# Mutating a nanobody against an archaeal RimK-like protein

The target is the RimK-like ATPgrasp N-terminal domain-containing protein of a Candidatus Bathyarchaeota archaeon, or possibly one domain of it.

Target sequence: MNYKYAVCAQPLIGHIATYKAFFGKCDSNDEKVNEISKKVYETFKIPICKLHMQHVDGETYLCGLQHLTLEEISPSDISAISSHISAILGRGEFN

Starting nanobody (VHH): DVQLVESGGGLVQPGGSLRLSCAASESPISLFPMAWYRQGPGEQRELVAVIYVLGSARYADSVKGRFTISRDNAKNMVYLLMSNLRPEDTAVYYCNRGRNAPWGQGTQVTVSS

A model of the two together, with the target as the first chain:
């Protein structure tokens, strides 16, 4: 399997962190992670997904985008989704 | 599985330029980072450049300012524009989707006077 070569090959492709994203927001306080998540939502219109990101030299890069399965959505995720939907309804931000 | 075919290599004099192409098939590349690697004689493959999903790029220090990676998702293509080539850039160049993607055959770049 070629995973060994990807890991050992170069400093530009290293450890990748994974985030659950809901309506352009991740469960993270990292400003750069949330900026990327917002851009993904605006660009692809995918409200619920998993984002793979790499953090290198103080910068953050989007490395992948996958759908979330139902088994991957936790009770705290449901709470975050509900809060976001409530905020949208309160602002009238629908298209 | 994605299939990757590299092309555009050749013999070039120092200071010259080449544009490498990577044609991907069987699977789209748009939601993946794409990278160019190179392997010199008797050496391990090394990362040259990566272009991320949203278009940002990073480069190995040895090629920074001389090479430009780009992508055309509609054509399922990745490119490496190499300028101001040096003898030490001589290698087989491979593109890859990262992680577990299979390697292509590569394209030979030879920089010699």
């Amino acid at each position: 399997m070629n995973y060994k070569y990807a890991v050992c090959a170069q400093p530009l492709i290293g450890h990748i962190a994974t985030y659950k994203a809901f309506f352009g927001k991740c469960d993270s306080n990292d400003e750069k992670v949330n900026e990327i998540s917002k851009k993904v939502y605006e660009t692809f219109k995918i409200p619920i997904c998993k984002l793979h990101m790499q953090h290198v030299d103080g910068e953050t890069y989007l490395c992948g985008l996958q759908h979330l399965t139902l088994e991957e959505i936790s009770p705290s995720d449901i709470s975050a989704i509900s809060s976001h939907i409530s905020a949208i309804l309160g602002r009238g931000e629908f298209n | 599985d994605v299939q990757l075919v590299e092309s555009g290599g050749g013999l070039v004099q120092p200071g010259g330029s080449l544009r490498l192409s990577c044609a991907a098939s069987e699977s789209p590349i748009s939601l993946f980072p794409m990278a160019w690697y190179r392997q010199g004689p008797g050496e391990q493959r090394e990362l040259v450049a990566v272009i991320y999903v949203l278009g940002s790029a990073r480069y190995a220090d040895s090629v920074k300012g001389r090479f430009t990676i780009s992508r055309d998702n509609a054509k399922n293509m990745v490119y490496l524009l190499m300028s101001n080539l040096r003898p030490e850039d001589t290698a087989v160049y491979y593109c890859n989707r990262g992680r577990n993607a299979p390697w292509g055959q590569g394209t030979q770049v030879t920089v010699s006077s």

The site combines strands, a helix and a loop. Binder CDR2 lies against the strands: Y52 hydrogen-bonds to target Q54 and rests on target Y61 and C63, V53 pairs backbones with target L62, and R58 forms a salt bridge with target D57. At the helix, binder L31 meets target F44 and binder L54 meets target K39, while framework L47 covers target loop residues L12 and I13.

Numbering is sequential along each chain, with no antibody scheme, and residues are the binder's unless marked as the target's. Nothing here is measured: every structure and outcome is a computational prediction. Each trial mutates the parent, the best design so far.

## Trial 1: L31->I, Y52->D, A101->V

Bearing L31->I, Y52->D and A101->V, the binder is predicted to bind far less strongly, and the starting design stays the parent. The variant cannot be placed reliably. Aspartate puts a short, charged group where Y52 covers target Y61 and C63, a plausible cost, though the leucine against target F44 also changes. A101 has no stable contact to lose.

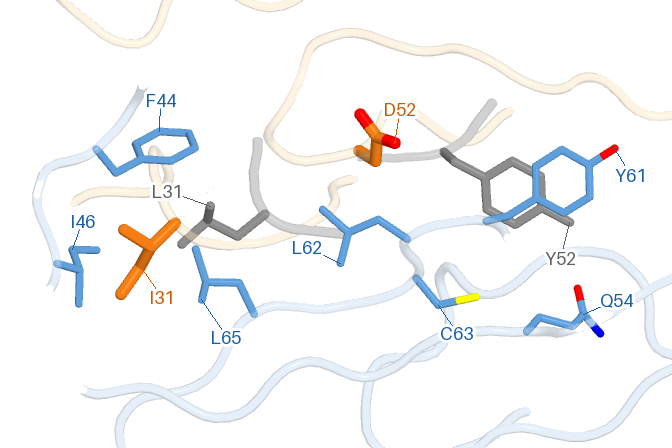
Y52->D and L31->I near target Q54, Y61 and F44, with old side chains gray, new ones orange and target residues blue. These views use one predicted model apiece and draw its polar contacts as dashes; a bond that most other predictions lack is treated as absent in the text.

## Trial 2: P33->A, N100->K

The P33->A and N100->K changes help predicted binding, and both carry forward. The pose shifts: A33 keeps proline's contact with target C63 and adds a backbone hydrogen bond to it, while L31 pairs backbones with target L65. Proline lacks an amide hydrogen, so alanine may let CDR1 pair with this strand. Position 100 stays unengaged, although the mutations are not tested separately.

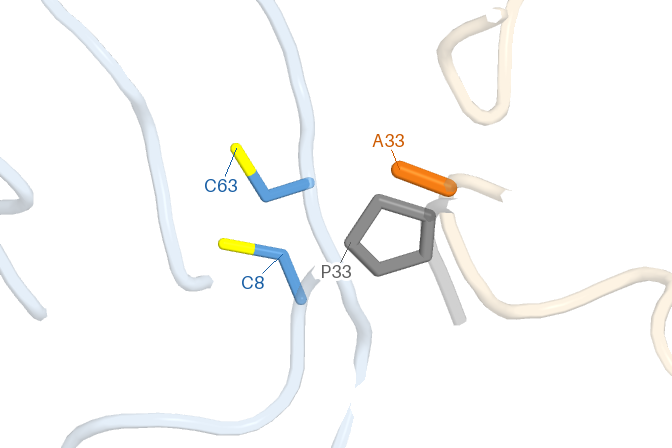
P33->A beside target C8 and C63.

## Trial 3: L31->Y, Y52->M

With L31->Y and Y52->M, the binder is expected to bind less readily. Y31 keeps leucine's contacts and also reaches target I46. M52 still lies on target Y61 and C63 but loses target L62 and the hydrogen bond to target Q54, and the pose shifts. Extra packing in CDR1 may not repay those losses.

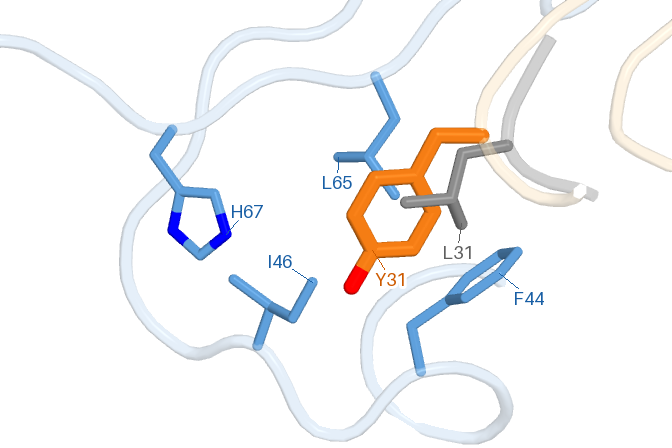
L31->Y among target F44, I46 and L65.

## Trial 4: S30->R, A101->G

Assessed with S30->R and A101->G, the binder is predicted to perform like the parent, so neither is kept. Arginine only grazes target F44, as serine does, and position 101 finds no lasting partner either way.

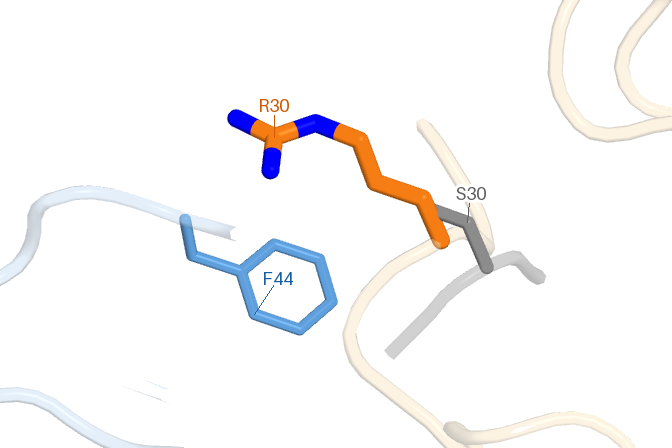
S30->R next to target F44.

## Trial 5: F32->L, R97->S

For F32->L and R97->S, the computed verdict is neutral. F32 only brushes target C63, G64 and L65, and leucine brushes just the cysteine. Neither residue at 97 holds a contact, so these large side chains appear dispensable here.

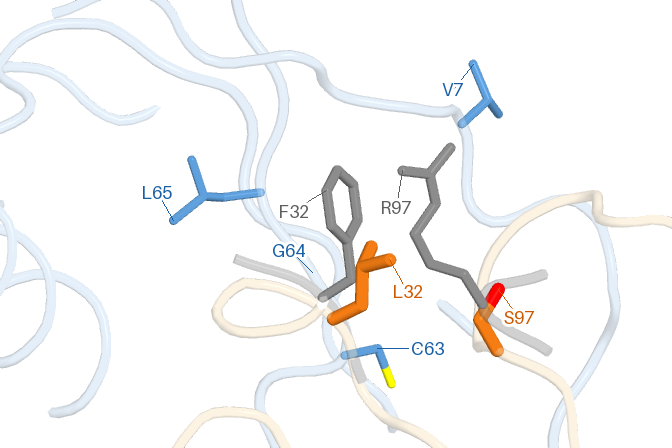
F32->L and R97->S with target V7, C63, G64 and L65.

## Trial 6: F32->Y, G98->P

Bearing F32->Y and G98->P, the binder has about the same predicted strength, and the parent stands. Tyrosine skims the same strand as phenylalanine. P98 gains packing against target I13, and L47 against target L12, but these additions bring no evident benefit.

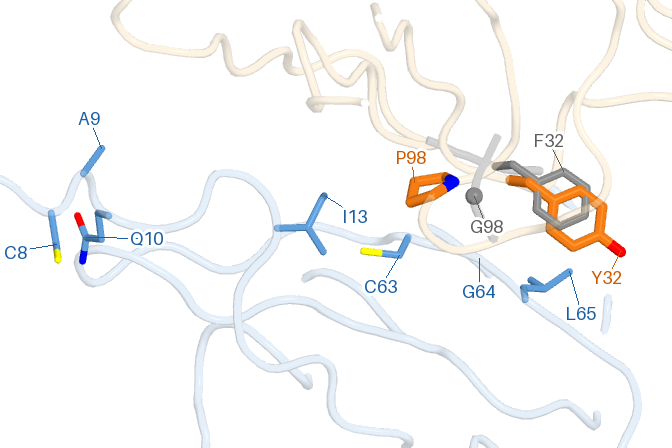
F32->Y and G98->P with target I13, C63, G64 and L65.

## Trial 7: L31->A, R97->H

The L31->A and R97->H changes are neutral for modelled binding and are not kept. Alanine gives up target F44 but retains the backbone hydrogen bond to target L65, suggesting that the main chain matters more here than side-chain bulk. H97 newly grazes target C8 and L12, and Y37 picks up target L12.

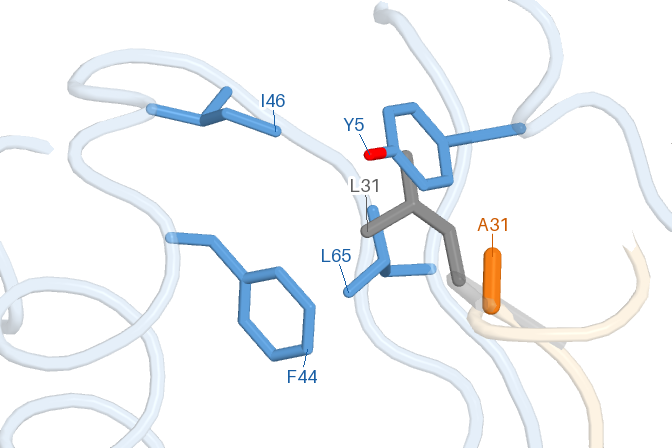
L31->A near target F44, I46 and L65.

## Trial 8: A35->P, L54->T

With A35->P and L54->T, the binder is predicted to bind far less readily. Leucine spans target K39 and L62, whereas the shorter, more polar threonine hardly reaches the latter. Y52 also loses its packing against target Q54. Position 35 has no stable target contact, but proline could disturb the nanobody's own strand, so either mutation may be responsible.

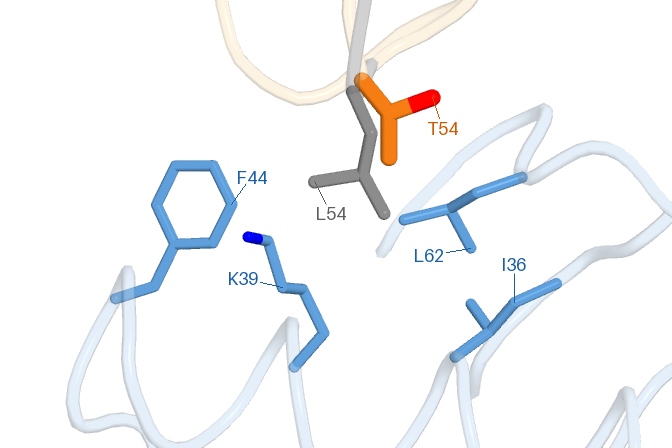
L54->T facing target I36, K39, F44 and L62.

## Trial 9: I29->F, K100->E

Assessed with I29->F and K100->E, the binder roughly matches the parent in predicted binding, and the parent stays. Position 29 remains unengaged. E100 gains contact with target Y5 and A9, yet the charge reversal makes little apparent difference.

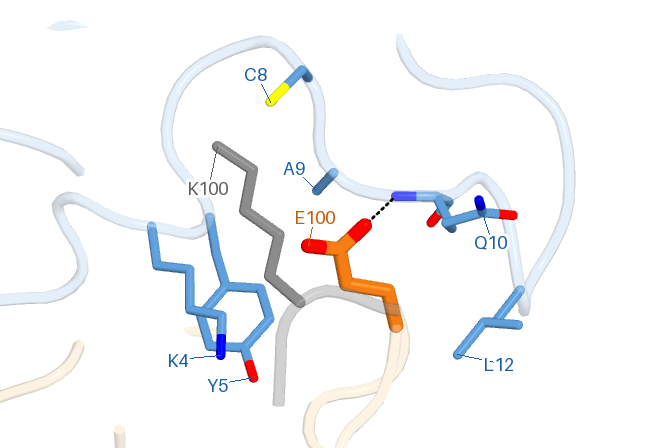
K100->E near target Y5 and A9, with the old binder laid onto the new pose.

## Trial 10: L31->F, Y52->L

For L31->F and Y52->L, the predicted verdict is strongly unfavorable. No dependable pose emerges, so the new contacts are unknown. Leucine cannot supply tyrosine's hydrogen bond to target Q54 or its flat ring against target Y61. The added bulk at 31, beside target F44 and L65, may contribute too.

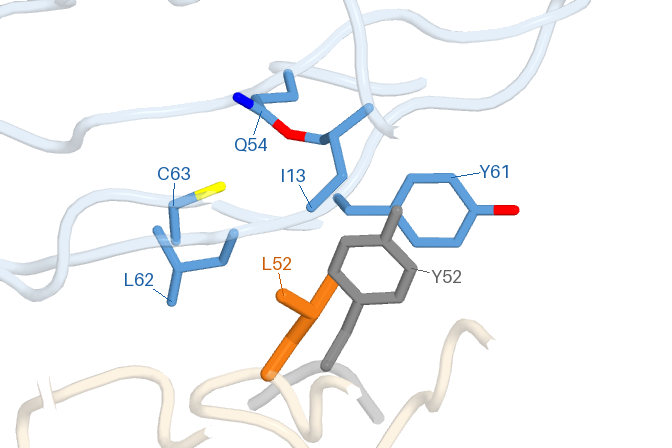
Y52->L with target Q54, Y61, L62 and C63.

## Trial 11: F32->L, A33->S, Y52->R

Bearing F32->L, A33->S and Y52->R, the binder is predicted to bind much more weakly. It docks differently, with R52 against target K32 and salt-bridged to target E59. S33 meets target Y61 instead of pairing with target C63, and L32 only grazes target L62. The salt bridge seems a poor exchange for the strand interactions.

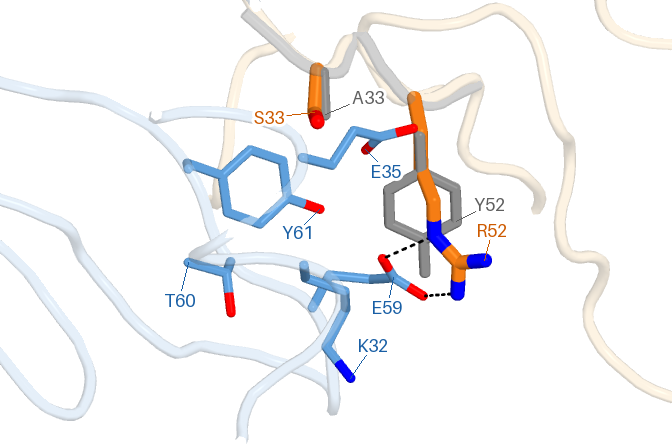
Y52->R and A33->S near target K32, E59 and Y61, with the old binder laid onto the new pose.

## Trial 12: Y52->E, R58->G, K100->R

The Y52->E, R58->G and K100->R changes badly hurt predicted binding. The complex is too uncertain to read. In the parent, Y52 and R58 both cover target Y61, and R58 also covers target V56, so replacing them together probably strips much of CDR2's packing. K100 has no firm contact to lose.

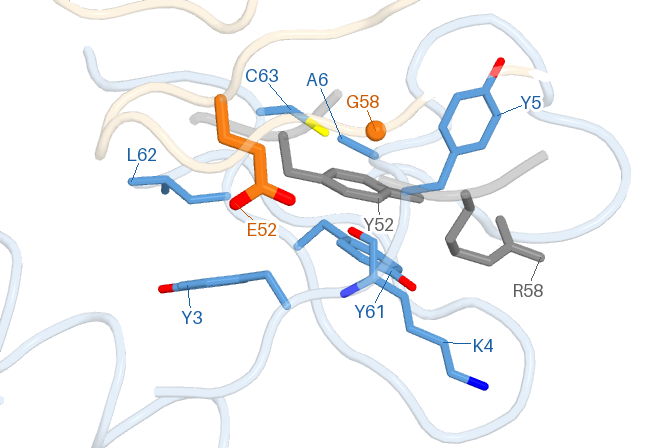
Y52->E and R58->G with target Y61, L62 and C63.

## Trial 13: F32->Y, L54->F

With F32->Y and L54->F, the binder is expected to bind more readily and becomes the parent. F54 keeps leucine's contacts with target K39 and L62 and extends along the helix to target V40, T43 and F44. The larger ring plausibly fills this mostly nonpolar surface better. Y32 still only skims the strand, although neither mutation is tested alone.

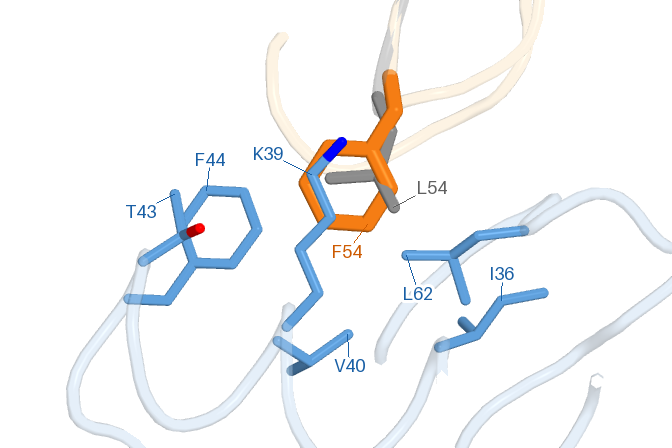
L54->F among target K39, V40, T43, F44 and L62.

## Trial 14: S30->R, L31->N

Assessed with S30->R and L31->N, the binder falls far below the parent in predicted binding. It has no trustworthy placement. S30 has no stable contact, but L31 lies against target F44 and L65. Since S30->R and a smaller residue at 31 are each tolerated in earlier variants, the trouble may be this polar pair beside a hydrophobic patch.

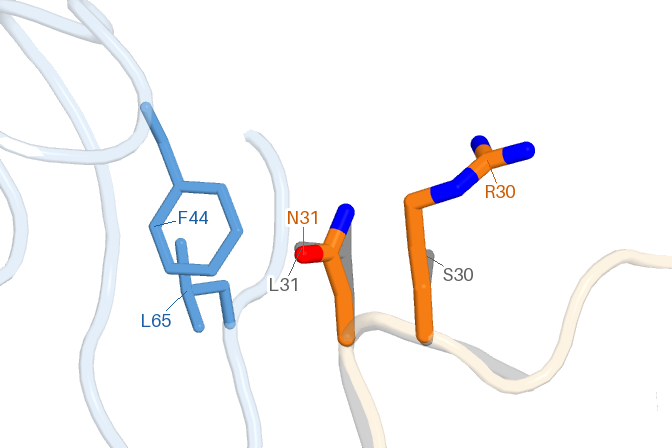
L31->N and S30->R near target F44 and L65, with the variant laid onto the parent's pose.

## Trial 15: S30->R, K100->E

For S30->R and K100->E, the computed verdict is neutral, and neither is kept. R30 brushes target F44 and is tolerated with L31 in place. Position 100 exchanges glancing contacts with target A6, Q10 and L12 for packing against target A6 and V7, again without a clear charge preference.

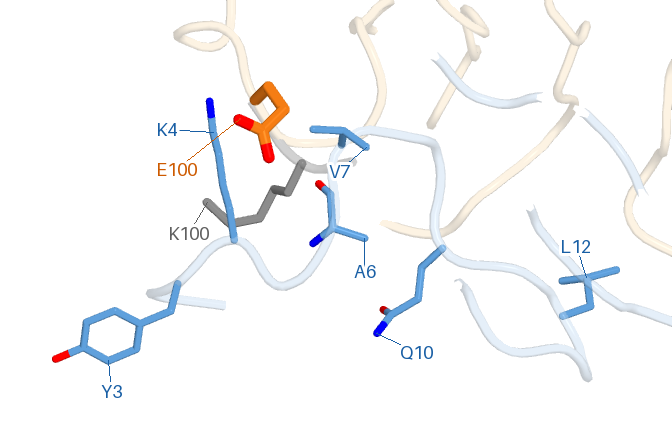
K100->E near target A6, V7, Q10 and L12.

## Trial 16: A33->L, F54->Q, R58->Y

Bearing A33->L, F54->Q and R58->Y, the binder is predicted to bind far less strongly. With no reliable pose, the causes cannot be separated. Leucine may crowd the backbone pairing with target C63, glutamine removes the ring against the target helix, and tyrosine cannot keep the salt bridge to target D57.

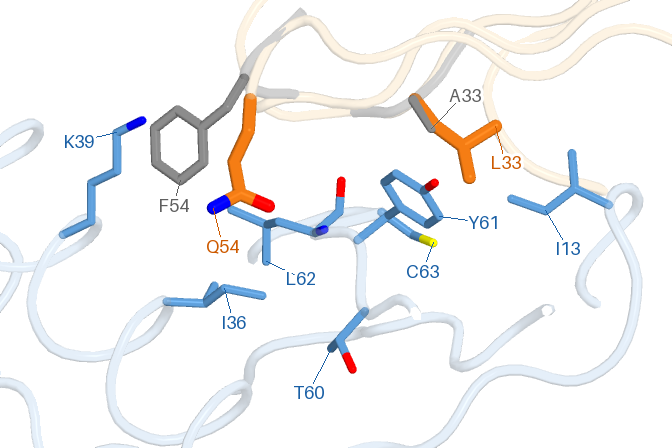
F54->Q and A33->L near target K39, L62 and C63, with the variant laid onto the parent's pose.

## Trial 17: Y32->L, Y52->W, F54->R

The Y32->L, Y52->W and F54->R changes sharply weaken modelled binding. The variant finds no convincing placement. Tryptophan is aromatic but bulkier than tyrosine and has no hydroxyl to offer target Q54, while arginine brings positive charge toward target K39 and its nonpolar neighbors. Y32 has only light contacts to lose.

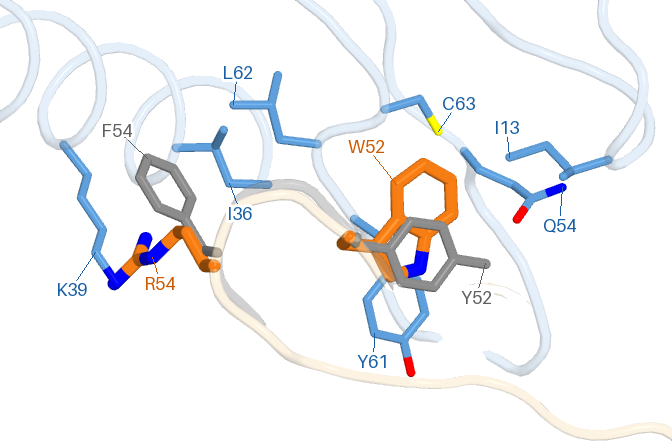
Y52->W and F54->R near target K39, Q54 and Y61, with the variant laid onto the parent's pose.

## Trial 18: S30->F, L31->N, R99->L

With S30->F, L31->N and R99->L, the binder is predicted to bind more readily, and all three are kept. F30 takes over the packing against target F44 from position 31. N31 retains the backbone pairing with target L65 and adds a side-chain hydrogen bond to that backbone. L99 meets target H52 as arginine does, and Y32 now hydrogen-bonds to target Q66. The contrast with trial 14 suggests that asparagine works when a neighbor covers target F44, though no mutation is isolated.

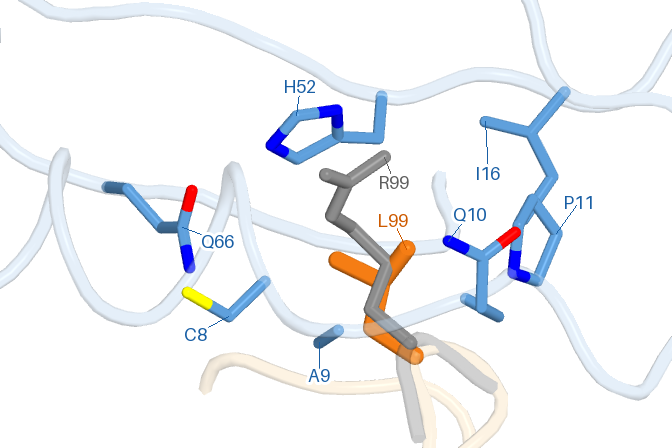
R99->L near target P11, I16, H52 and Q66.

## The resulting design

The best design combines S30->F, L31->N, F32->Y, P33->A, L54->F, R99->L and N100->K. It has a confidently modelled interface and is predicted to bind far better than the start.

Final sequence: DVQLVESGGGLVQPGGSLRLSCAASESPIFNYAMAWYRQGPGEQRELVAVIYVFGSARYADSVKGRFTISRDNAKNMVYLLMSNLRPEDTAVYYCNRGLKAPWGQGTQVTVSS

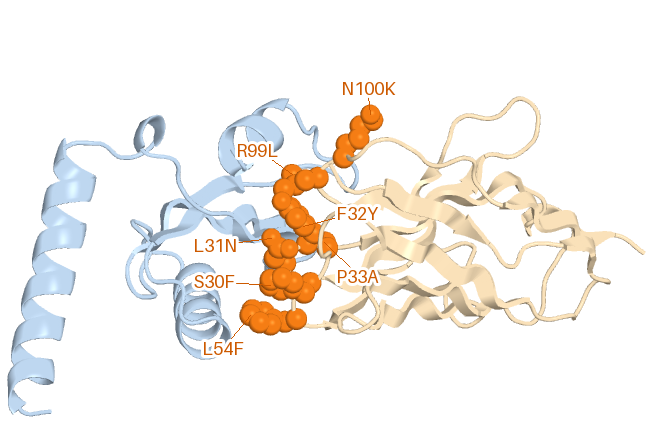
The final complex, with the target pale blue, the binder pale orange and side chains that differ from the start as orange spheres.

## What this target wants

The predictions favor backbone pairing along the target strand, with binder positions 31, 33 and 53 meeting target L65, C63 and L62, respectively. A small alanine suits 33. They also favor tyrosine at 52, for its ring and its bond to target Q54, and phenylalanine at 54 against the helix. Phenylalanine at 30 covers target F44, apparently leaving 31 free to be a hydrogen-bonding asparagine. Y32 bonds to target Q66, R58 pairs with target D57, and the framework and CDR3 backbone hold the loop around target L12.

The predictions disfavor replacing Y52, putting polar or charged residues at 54, and combining R30 with N31, although all of this evidence comes from multiple mutations. The side chains tried at 97 and 100 appear to matter little, so the priority is to preserve the strand pairing and the aromatic packing around it.